Engineer: A tyrosine on a helix, with a glutamate beside it and many charged residues nearby, marks this site on coenzyme PQQ synthesis protein B from Methylorubrum extorquens.

The target sequence is: MHVVILGSAAGGGVPQWNCRCSICSLAWAGDSRVRPRTQSSIAVSPDGERWLLLNASPDIRQQIQANPQMHPREGLRHSPIHAVLLTNGDVDHVAGLLTLREGQPFTLYATPGILASVSDNRVFDVMAADVVKRQTIALNETFEPVPGLSVTLFSVPGKVPLWLEDASMEIGAETETTVGTMIEAGGKRLAYIPGCARVTEDLKARIAGADALLFDGTVLEDDDMIRAGVGTKTGWRMGHIQMNGETGSIASLADIEIGRRVFVHINNTNPVLIEDSYERASVEARGWTVAHDGLTLDL

The starting design, a helical minibinder of 76 residues, is: TLEEELEEAQRAYEFLDSEVYELRAELDDDDDDDDDDDDDDDDDDIRAEIAVLLRMADRVRPYRQALWDEIKAAKQ

Structure prediction before any mutation:
């Protein structure tokens, strides 16, 4: 199983276009301590020939150019991207679909709720229905978007959108907006969870024994954005568990067996982005890799 | 040693950060939403305590980084 991290940042990227926090300022200056990062997306393949794209970021064109695995290989027009899976309906996970409108066939997979959010936005009508098939999928039902690659979506704890905070709302509708993905090929298991509010025992039971975990690295401390002076909300309020602390993801995930541990979806205020920082070294000493764009895993 | 001083600074930071986290959880549990403008006197006391702890943490963090930088320099 081949994995490429196309975009390792949270929404906005690093540097964020309008941000002068200490980390973005280093990135704007070209300081080697901070690598620029594009918005969250990964690609997975069982054989290196046909790829599943997980989320289509606004940076998709740049991400394809930067990663030879995604380059056209046959004839005048070709893509190794066989299918696209949306795990999130937010703009930073779907906007890249507008770039993929050039008549290249692929299947777009999403839950009914996420697919409805795309269909309700008329700008996505530029994807011709006879070229890009839209396929609904259900949580906890395994499907094969690429031959030899099995995928199962599952609910993870997450933020409930304000307009869905009705006391009568179904749990299923809430859970369809925040999902993890289990990906299997050749007896190897990859868990992809770019957004997660809390590590539960149910989540741990589902991902235990995975050969790799790509996990929500949005914030190091719950108040990273507040301390940077660029936000008013905690990671918890935005649906993202912090890395550090007794209730953080590092501590909560320490007691299960996982082969590779990688933080993805990293916010531009997260100090782990500074390569020579104590914060970076501390996370790495706990057995975690901090992703960068172009990071590969061979499972 | 520098390593012992770094560990001590890290424990101090972890304590401060844990206290802030628990106090923020009390604000979220106490009848309020995420855009809270609650004028409850207990909430104002909690916010003041958080501010003190954050100022302490802001002094520890650059000290911790300086120790780490010295340790890295000593290993070259």

Analyst: All the structures and outcomes here are computed predictions, and none is a measurement. Each mutant is compared with the parent sequence, the best design up to that point. The first parent has no reliably predicted position on the target.

Engineer: Hypothetically, would valine in place of Leu54 and glutamine in place of Arg64 make this binder worse or better?

Analyst: Worse, by prediction. These mutations shorten a hydrophobic side chain and remove a positive charge on the binder's second helix. Neither design is placed with confidence, so contacts can't explain the decline.

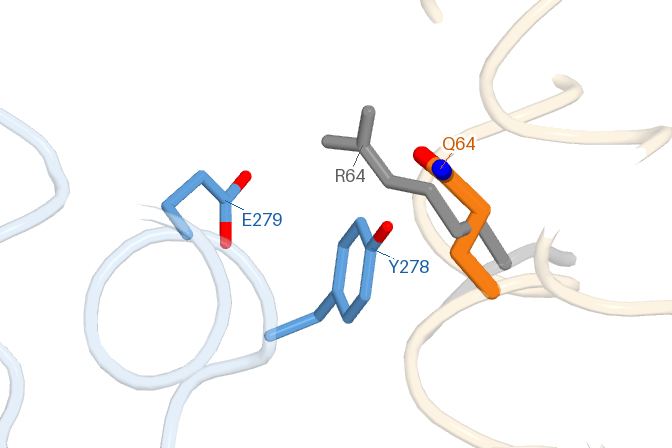
Glutamine in place of Arg64, with the old side chain gray, the new one orange, and target residues Tyr278 and Glu279 blue. Only one of the repeated predictions is pictured each time, with dashes for its possible hydrogen bonds; the text follows the consensus of the predictions, so the two can differ.

Engineer: Is it true that tyrosine in place of Arg24 would leave binding unaffected?

Analyst: No, predicted binding drops. The binder's first helix trades a flexible, charged side chain for an aromatic ring, but with no dependable pose the cause stays open.

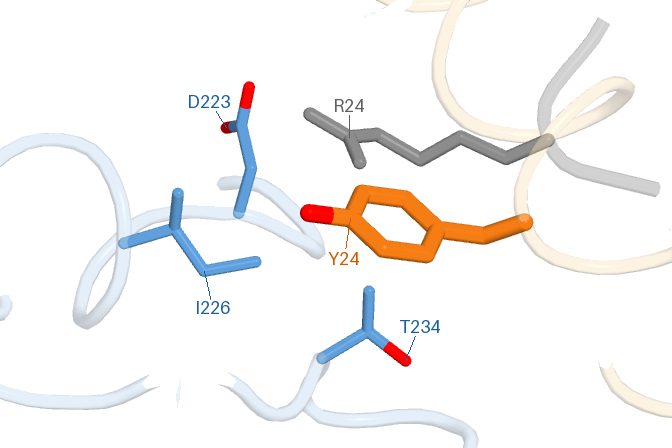
Tyrosine in place of Arg24, with target residues Asp223, Ile226 and Thr234.

Engineer: Does phenylalanine in place of Arg64, together with histidine in place of Trp68, improve binding?

Analyst: No, it makes modelled binding worse. The binder's second helix loses a charge and its largest ring. Placement is still uncertain, so the contacts offer no explanation, and the starting design remains the parent sequence.

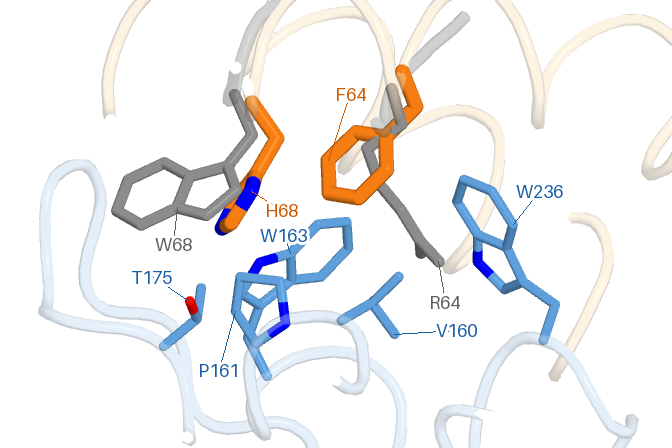
Phenylalanine in place of Arg64 and histidine in place of Trp68, with the old binder laid onto the new pose and target residues including Trp163 and Trp236.

Engineer: Does the mutant with aspartate in place of Gln10 hold the target more tightly?

Analyst: Seemingly yes, and the predicted gain is large. A confident pose emerges, in which Asp10 on the binder's first helix lies against the target's Tyr278 and hydrogen bonds to it. A carboxylate is a good acceptor for a tyrosine hydroxyl, and a short side chain has little freedom to lose, which may help settle the binder. This becomes the parent sequence.

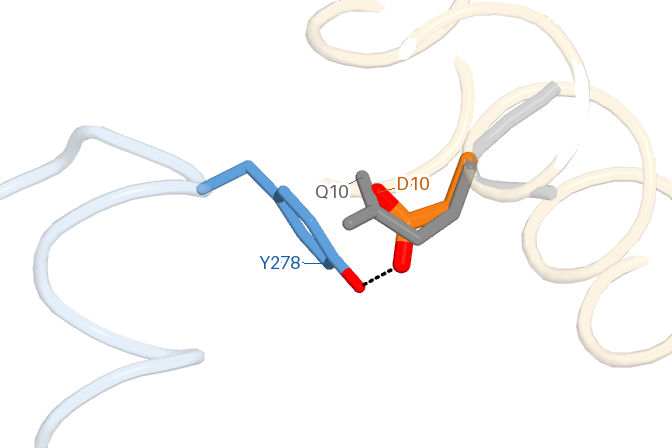
Aspartate in place of Gln10, with target residue Tyr278.

Engineer: Would phenylalanine in place of Arg64, on its own, make this parent worse or better?

Analyst: Far worse, in the prediction. The binder's Arg64 rests against the target's Tyr278 and forms a salt bridge with neighbouring Glu279, whereas the mutant has no reliable pose. Phenylalanine could cover a ring but cannot pair with a charge, which is probably part of the cost.

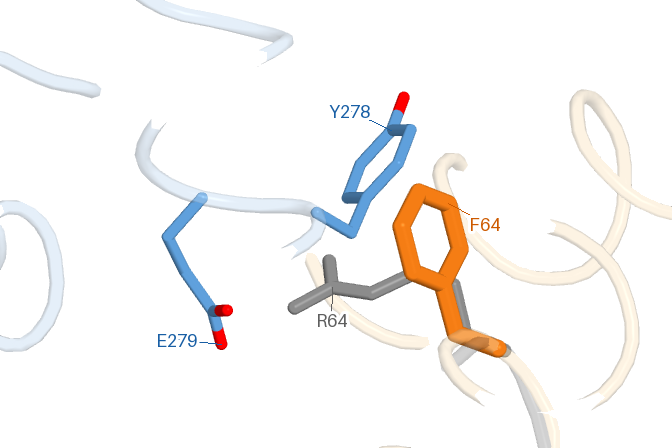
Phenylalanine in place of Arg64, laid onto the parent's pose, with target residues Tyr278 and Glu279.

Engineer: Would lysine in place of Tyr21 leave binding unaffected?

Analyst: No, binding is expected to drop. Tyr21, on the binder's first helix, packs against Asp222 and Gln242 in the target's loops. Lysine instead makes a salt bridge to the target's Glu221 and a hydrogen bond to Gln242. Those polar links apparently don't repay the loss of a broad ring.

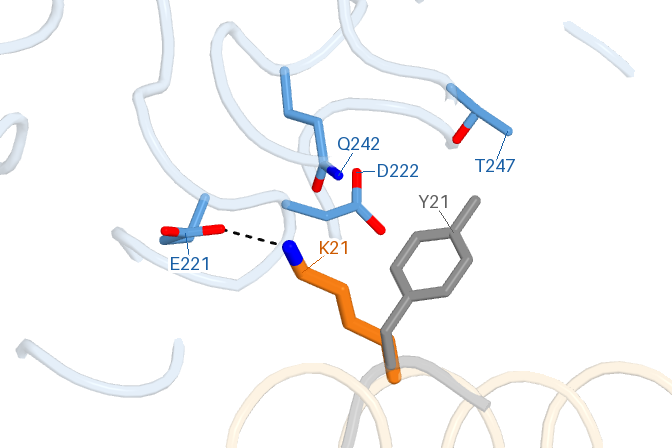
Lysine in place of Tyr21, with target residues Glu221, Asp222, Gln242 and Thr247.

Engineer: Does phenylalanine in place of Tyr13 improve binding?

Analyst: No, computed binding worsens. Tyr13, on the binder's first helix, hydrogen bonds to the target's Arg227. Phenylalanine lacks the hydroxyl and only grazes Arg227 and Glu221. The binder's Arg61 also ends up near Arg227, so repulsion may add to the loss.

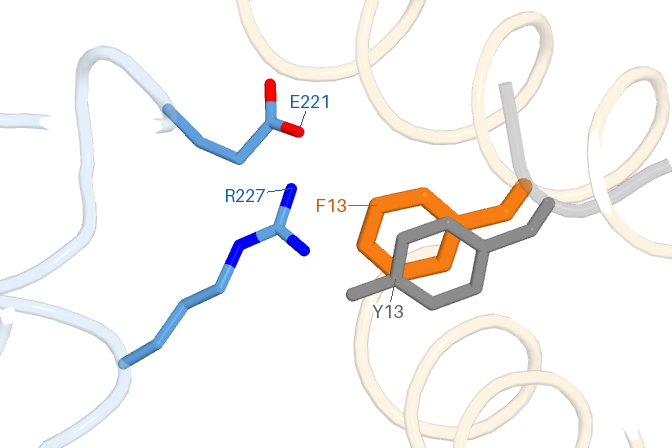
Phenylalanine in place of Tyr13, with target residues Glu221 and Arg227.

Engineer: With glutamate in place of Asp10 and phenylalanine in place of Trp68, does the binder hold on more tightly?

Analyst: Seemingly not; its predicted grip loosens sharply. In the parent, Asp10 bonds to the target's Tyr278, and Trp68 lies against that ring and the target's Ala281. The mutant can't be placed with confidence. The longer acid, the smaller ring or both could be responsible.

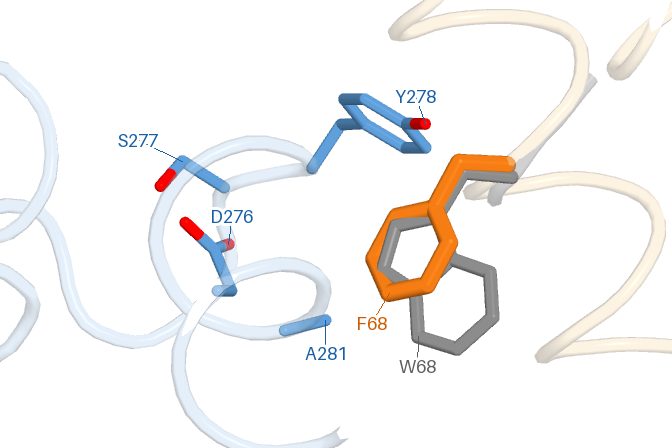
Phenylalanine in place of Trp68, with target residues Asp276, Ser277, Tyr278 and Ala281.

Engineer: Hypothetically, would alanine in place of Asp33 and glutamine in place of Arg64 make binding worse or better?

Analyst: Far worse, as modelled. The binder's Asp33 has no lasting contact with the target, while its Arg64 pairs with the target's Glu279, and the mutant's pose becomes uncertain. Losing that salt bridge is a plausible cause, but this pair doesn't separate the mutations.

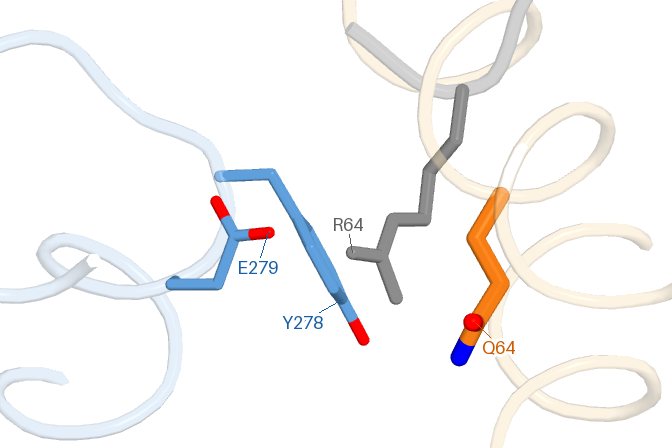
Glutamine in place of Arg64, with target residues Tyr278 and Glu279.

Engineer: Is it true that asparagine in place of Asp10 and glutamate in place of Tyr21 would leave binding unaffected?

Analyst: No, predicted binding falls steeply, and no trustworthy pose remains. Asparagine removes the charge from the partner of the target's Tyr278. Glutamate puts an acid where a ring meets the target's Asp222, inviting repulsion. Either could hurt, and their shares are unknown.

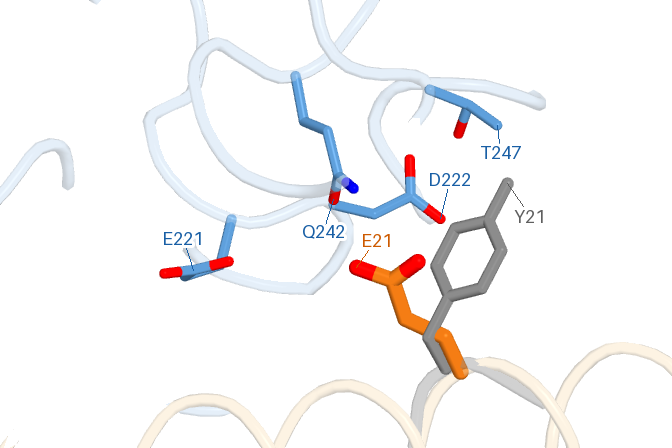
Glutamate in place of Tyr21, laid onto the parent's pose, with target residues Glu221, Asp222, Gln242 and Thr247.

Engineer: Does arginine in place of Asp17, along with arginine in place of Ala25, improve binding?

Analyst: Yes, by a wide predicted margin. Both sit on the binder's first helix. Asp17 pairs with the target's Arg227 but presses against its like-charged Glu221. Arg17 forms salt bridges with the target's Glu221 and Asp223, at the price of lying near Arg227. Arg25 reaches the target's Trp236, where alanine has no steady contact.

Elsewhere, Arg227 loses its hydrogen bond from the binder's Tyr13 and gains a salt bridge with the binder's Asp58. Better charge matching and added packing may both contribute. Both arginines join Asp10 in the parent sequence.

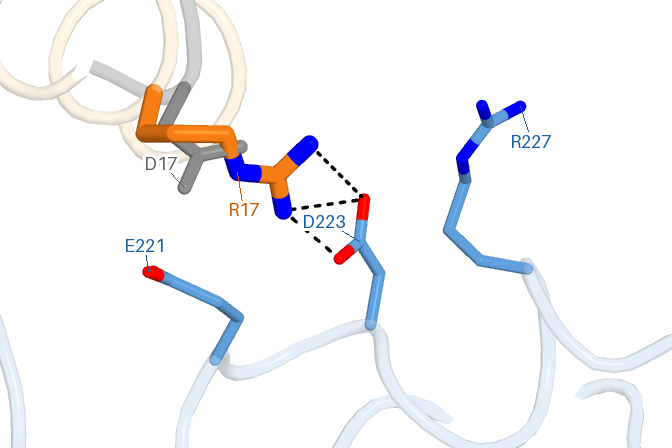
Arginine in place of Asp17, with target residues Glu221, Asp223 and Arg227.

Engineer: Does the mutant with lysine in place of Ser18 hold on more tightly?

Analyst: Seemingly not; its modelled grip stays similar. Ser18, on the binder's first helix, has no consistent partner, while lysine reaches the target's Glu246 and forms a salt bridge. The cost of ordering lysine and stripping away its water may cancel the gain. The parent keeps serine.

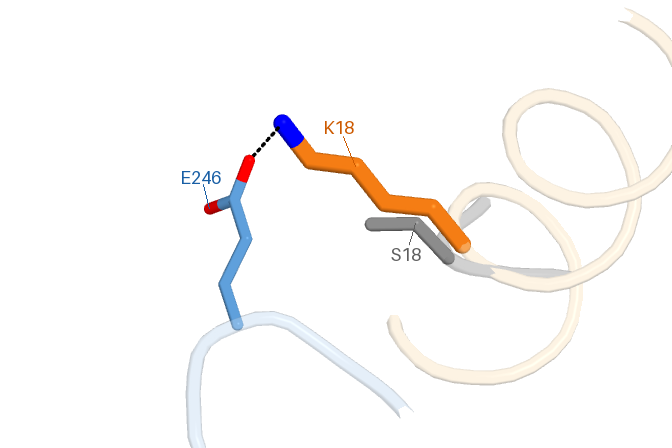
Lysine in place of Ser18, with target residue Glu246.

Engineer: Would glutamine in place of Arg64, now alone, make the binder worse or better?

Analyst: Worse, by prediction. Glutamine still lies against the target's Tyr278 but loses the salt bridge to Glu279, suggesting that the charge matters beyond the packing. The binder's Gln65 and Lys72 also lose hydrogen bonds to the target backbone at Asp276. New packing by the binder's Arg61 and Gln65 doesn't appear to compensate.

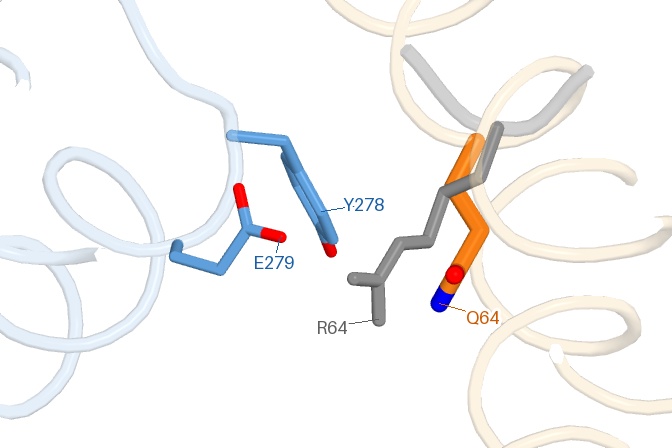
Glutamine in place of Arg64, with target residues Tyr278 and Glu279.

Engineer: Would glycine in place of Arg17 leave binding unaffected?

Analyst: No, expected binding drops a long way. Glycine has no side chain to pair with the target's Glu221 and Asp223, and the binder no longer has a clear placement, even with Arg25 present. That supports a major role for Arg17, although glycine may also destabilize the helix.

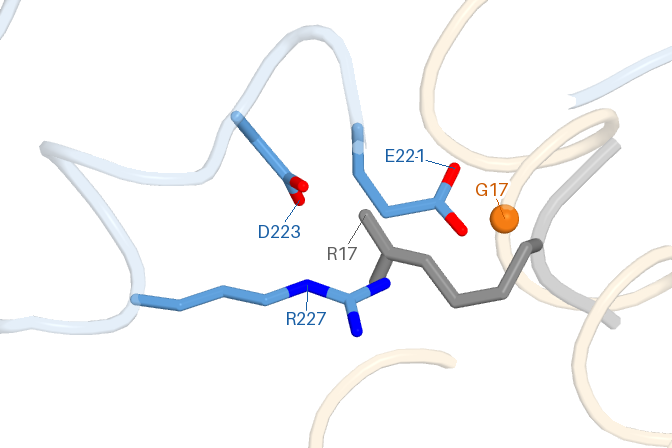
Glycine in place of Arg17, with target residues Glu221, Asp223 and Arg227.

Engineer: Does phenylalanine in place of Trp68, by itself, improve binding?

Analyst: No, it's predicted to be roughly neutral. The smaller ring still meets the target's Tyr278 and Ala281 and adds Ser277, while the binder's Lys72 loses its bond to the target backbone. Either ring seems adequate, and tryptophan stays. This points toward glutamate at position 10 as the trouble in the earlier double mutant, though that has a different parent.

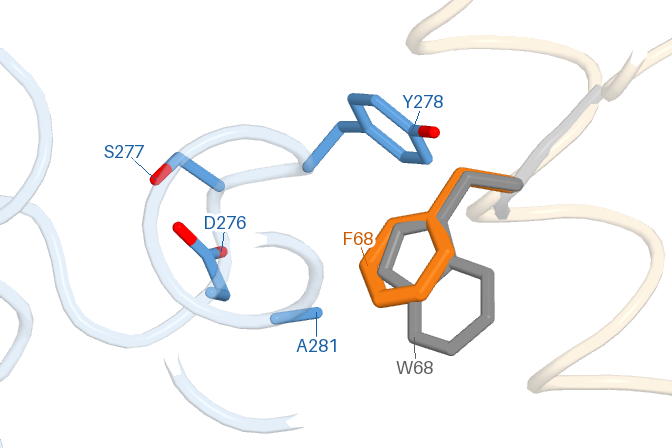
Phenylalanine in place of Trp68, with target residues Asp276, Ser277, Tyr278 and Ala281.

Engineer: Does the mutant with lysine in place of Arg24 hold the target more tightly?

Analyst: Seemingly not; its computed grip loosens greatly. Lysine keeps the salt bridge to the target's Asp223 but loses arginine's packing against Asp223, Ile226 and Thr234. Along the same binder helix, Tyr21, Arg25 and Asp28 lose packing against the target's Asp222, Trp236 and Arg237, respectively. Arginine's longer reach and flat end probably seat this whole stretch.

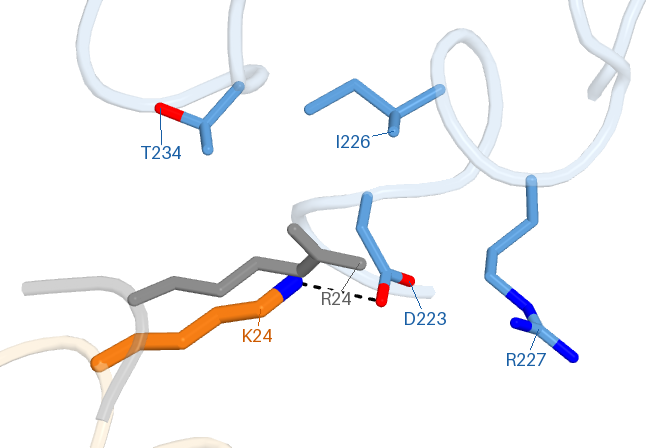
Lysine in place of Arg24, with target residues Asp223, Ile226, Arg227 and Thr234.

Engineer: Hypothetically, would glutamate in place of Asp31 make binding worse or better?

Analyst: Neither, in the prediction. This position lies in the binder's long acidic run, and neither side chain keeps contact with the target, so the extra length presumably has nothing to act on. Aspartate stays.

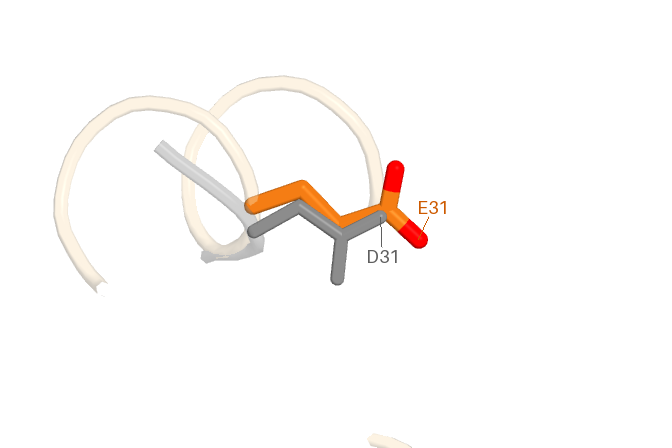
Glutamate in place of Asp31, with no target residue near enough to draw.

Engineer: Which design comes out best overall?

Analyst: The one with aspartate in place of Gln10 and arginine in place of both Asp17 and Ala25. It is predicted to bind far better than the start, with a confidently modelled interface.

Its sequence is: TLEEELEEADRAYEFLRSEVYELRRELDDDDDDDDDDDDDDDDDDIRAEIAVLLRMADRVRPYRQALWDEIKAAKQ

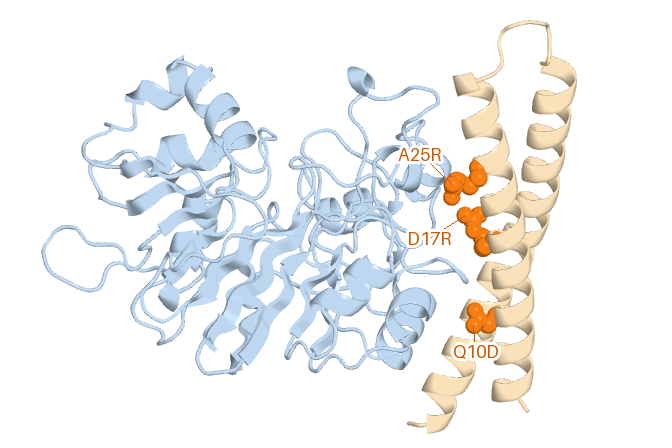
The whole final complex, with the target pale blue, the binder pale orange, and the changed side chains Asp10, Arg17 and Arg25 as orange spheres.

Engineer: So what does this target want from a binder?

Analyst: The predictions favor surrounding the target's Tyr278 with a short acid at binder position 10, an arginine at 64 that also pairs with the target's Glu279, and an aromatic ring at 68, either tryptophan or phenylalanine.

At the target's acidic loop, Glu221 to Asp223, they favor arginine at binder position 17 for charge pairing, tyrosine at 21 for packing, and arginine at 24 for both. The binder's Arg25 and Asp58 add contacts with the target's Trp236 and Arg227, though their separate worth is untested.

They argue against removing the charge at 64, using glycine at 17, or putting lysine at 21 or 24. Tyrosine also beats phenylalanine at 13, at least while its hydrogen bond is present. An extra salt bridge from 18 or a longer acid at 31 brings no clear predicted gain. The modelled interface does best where matching charges come with close packing at the heart of the site.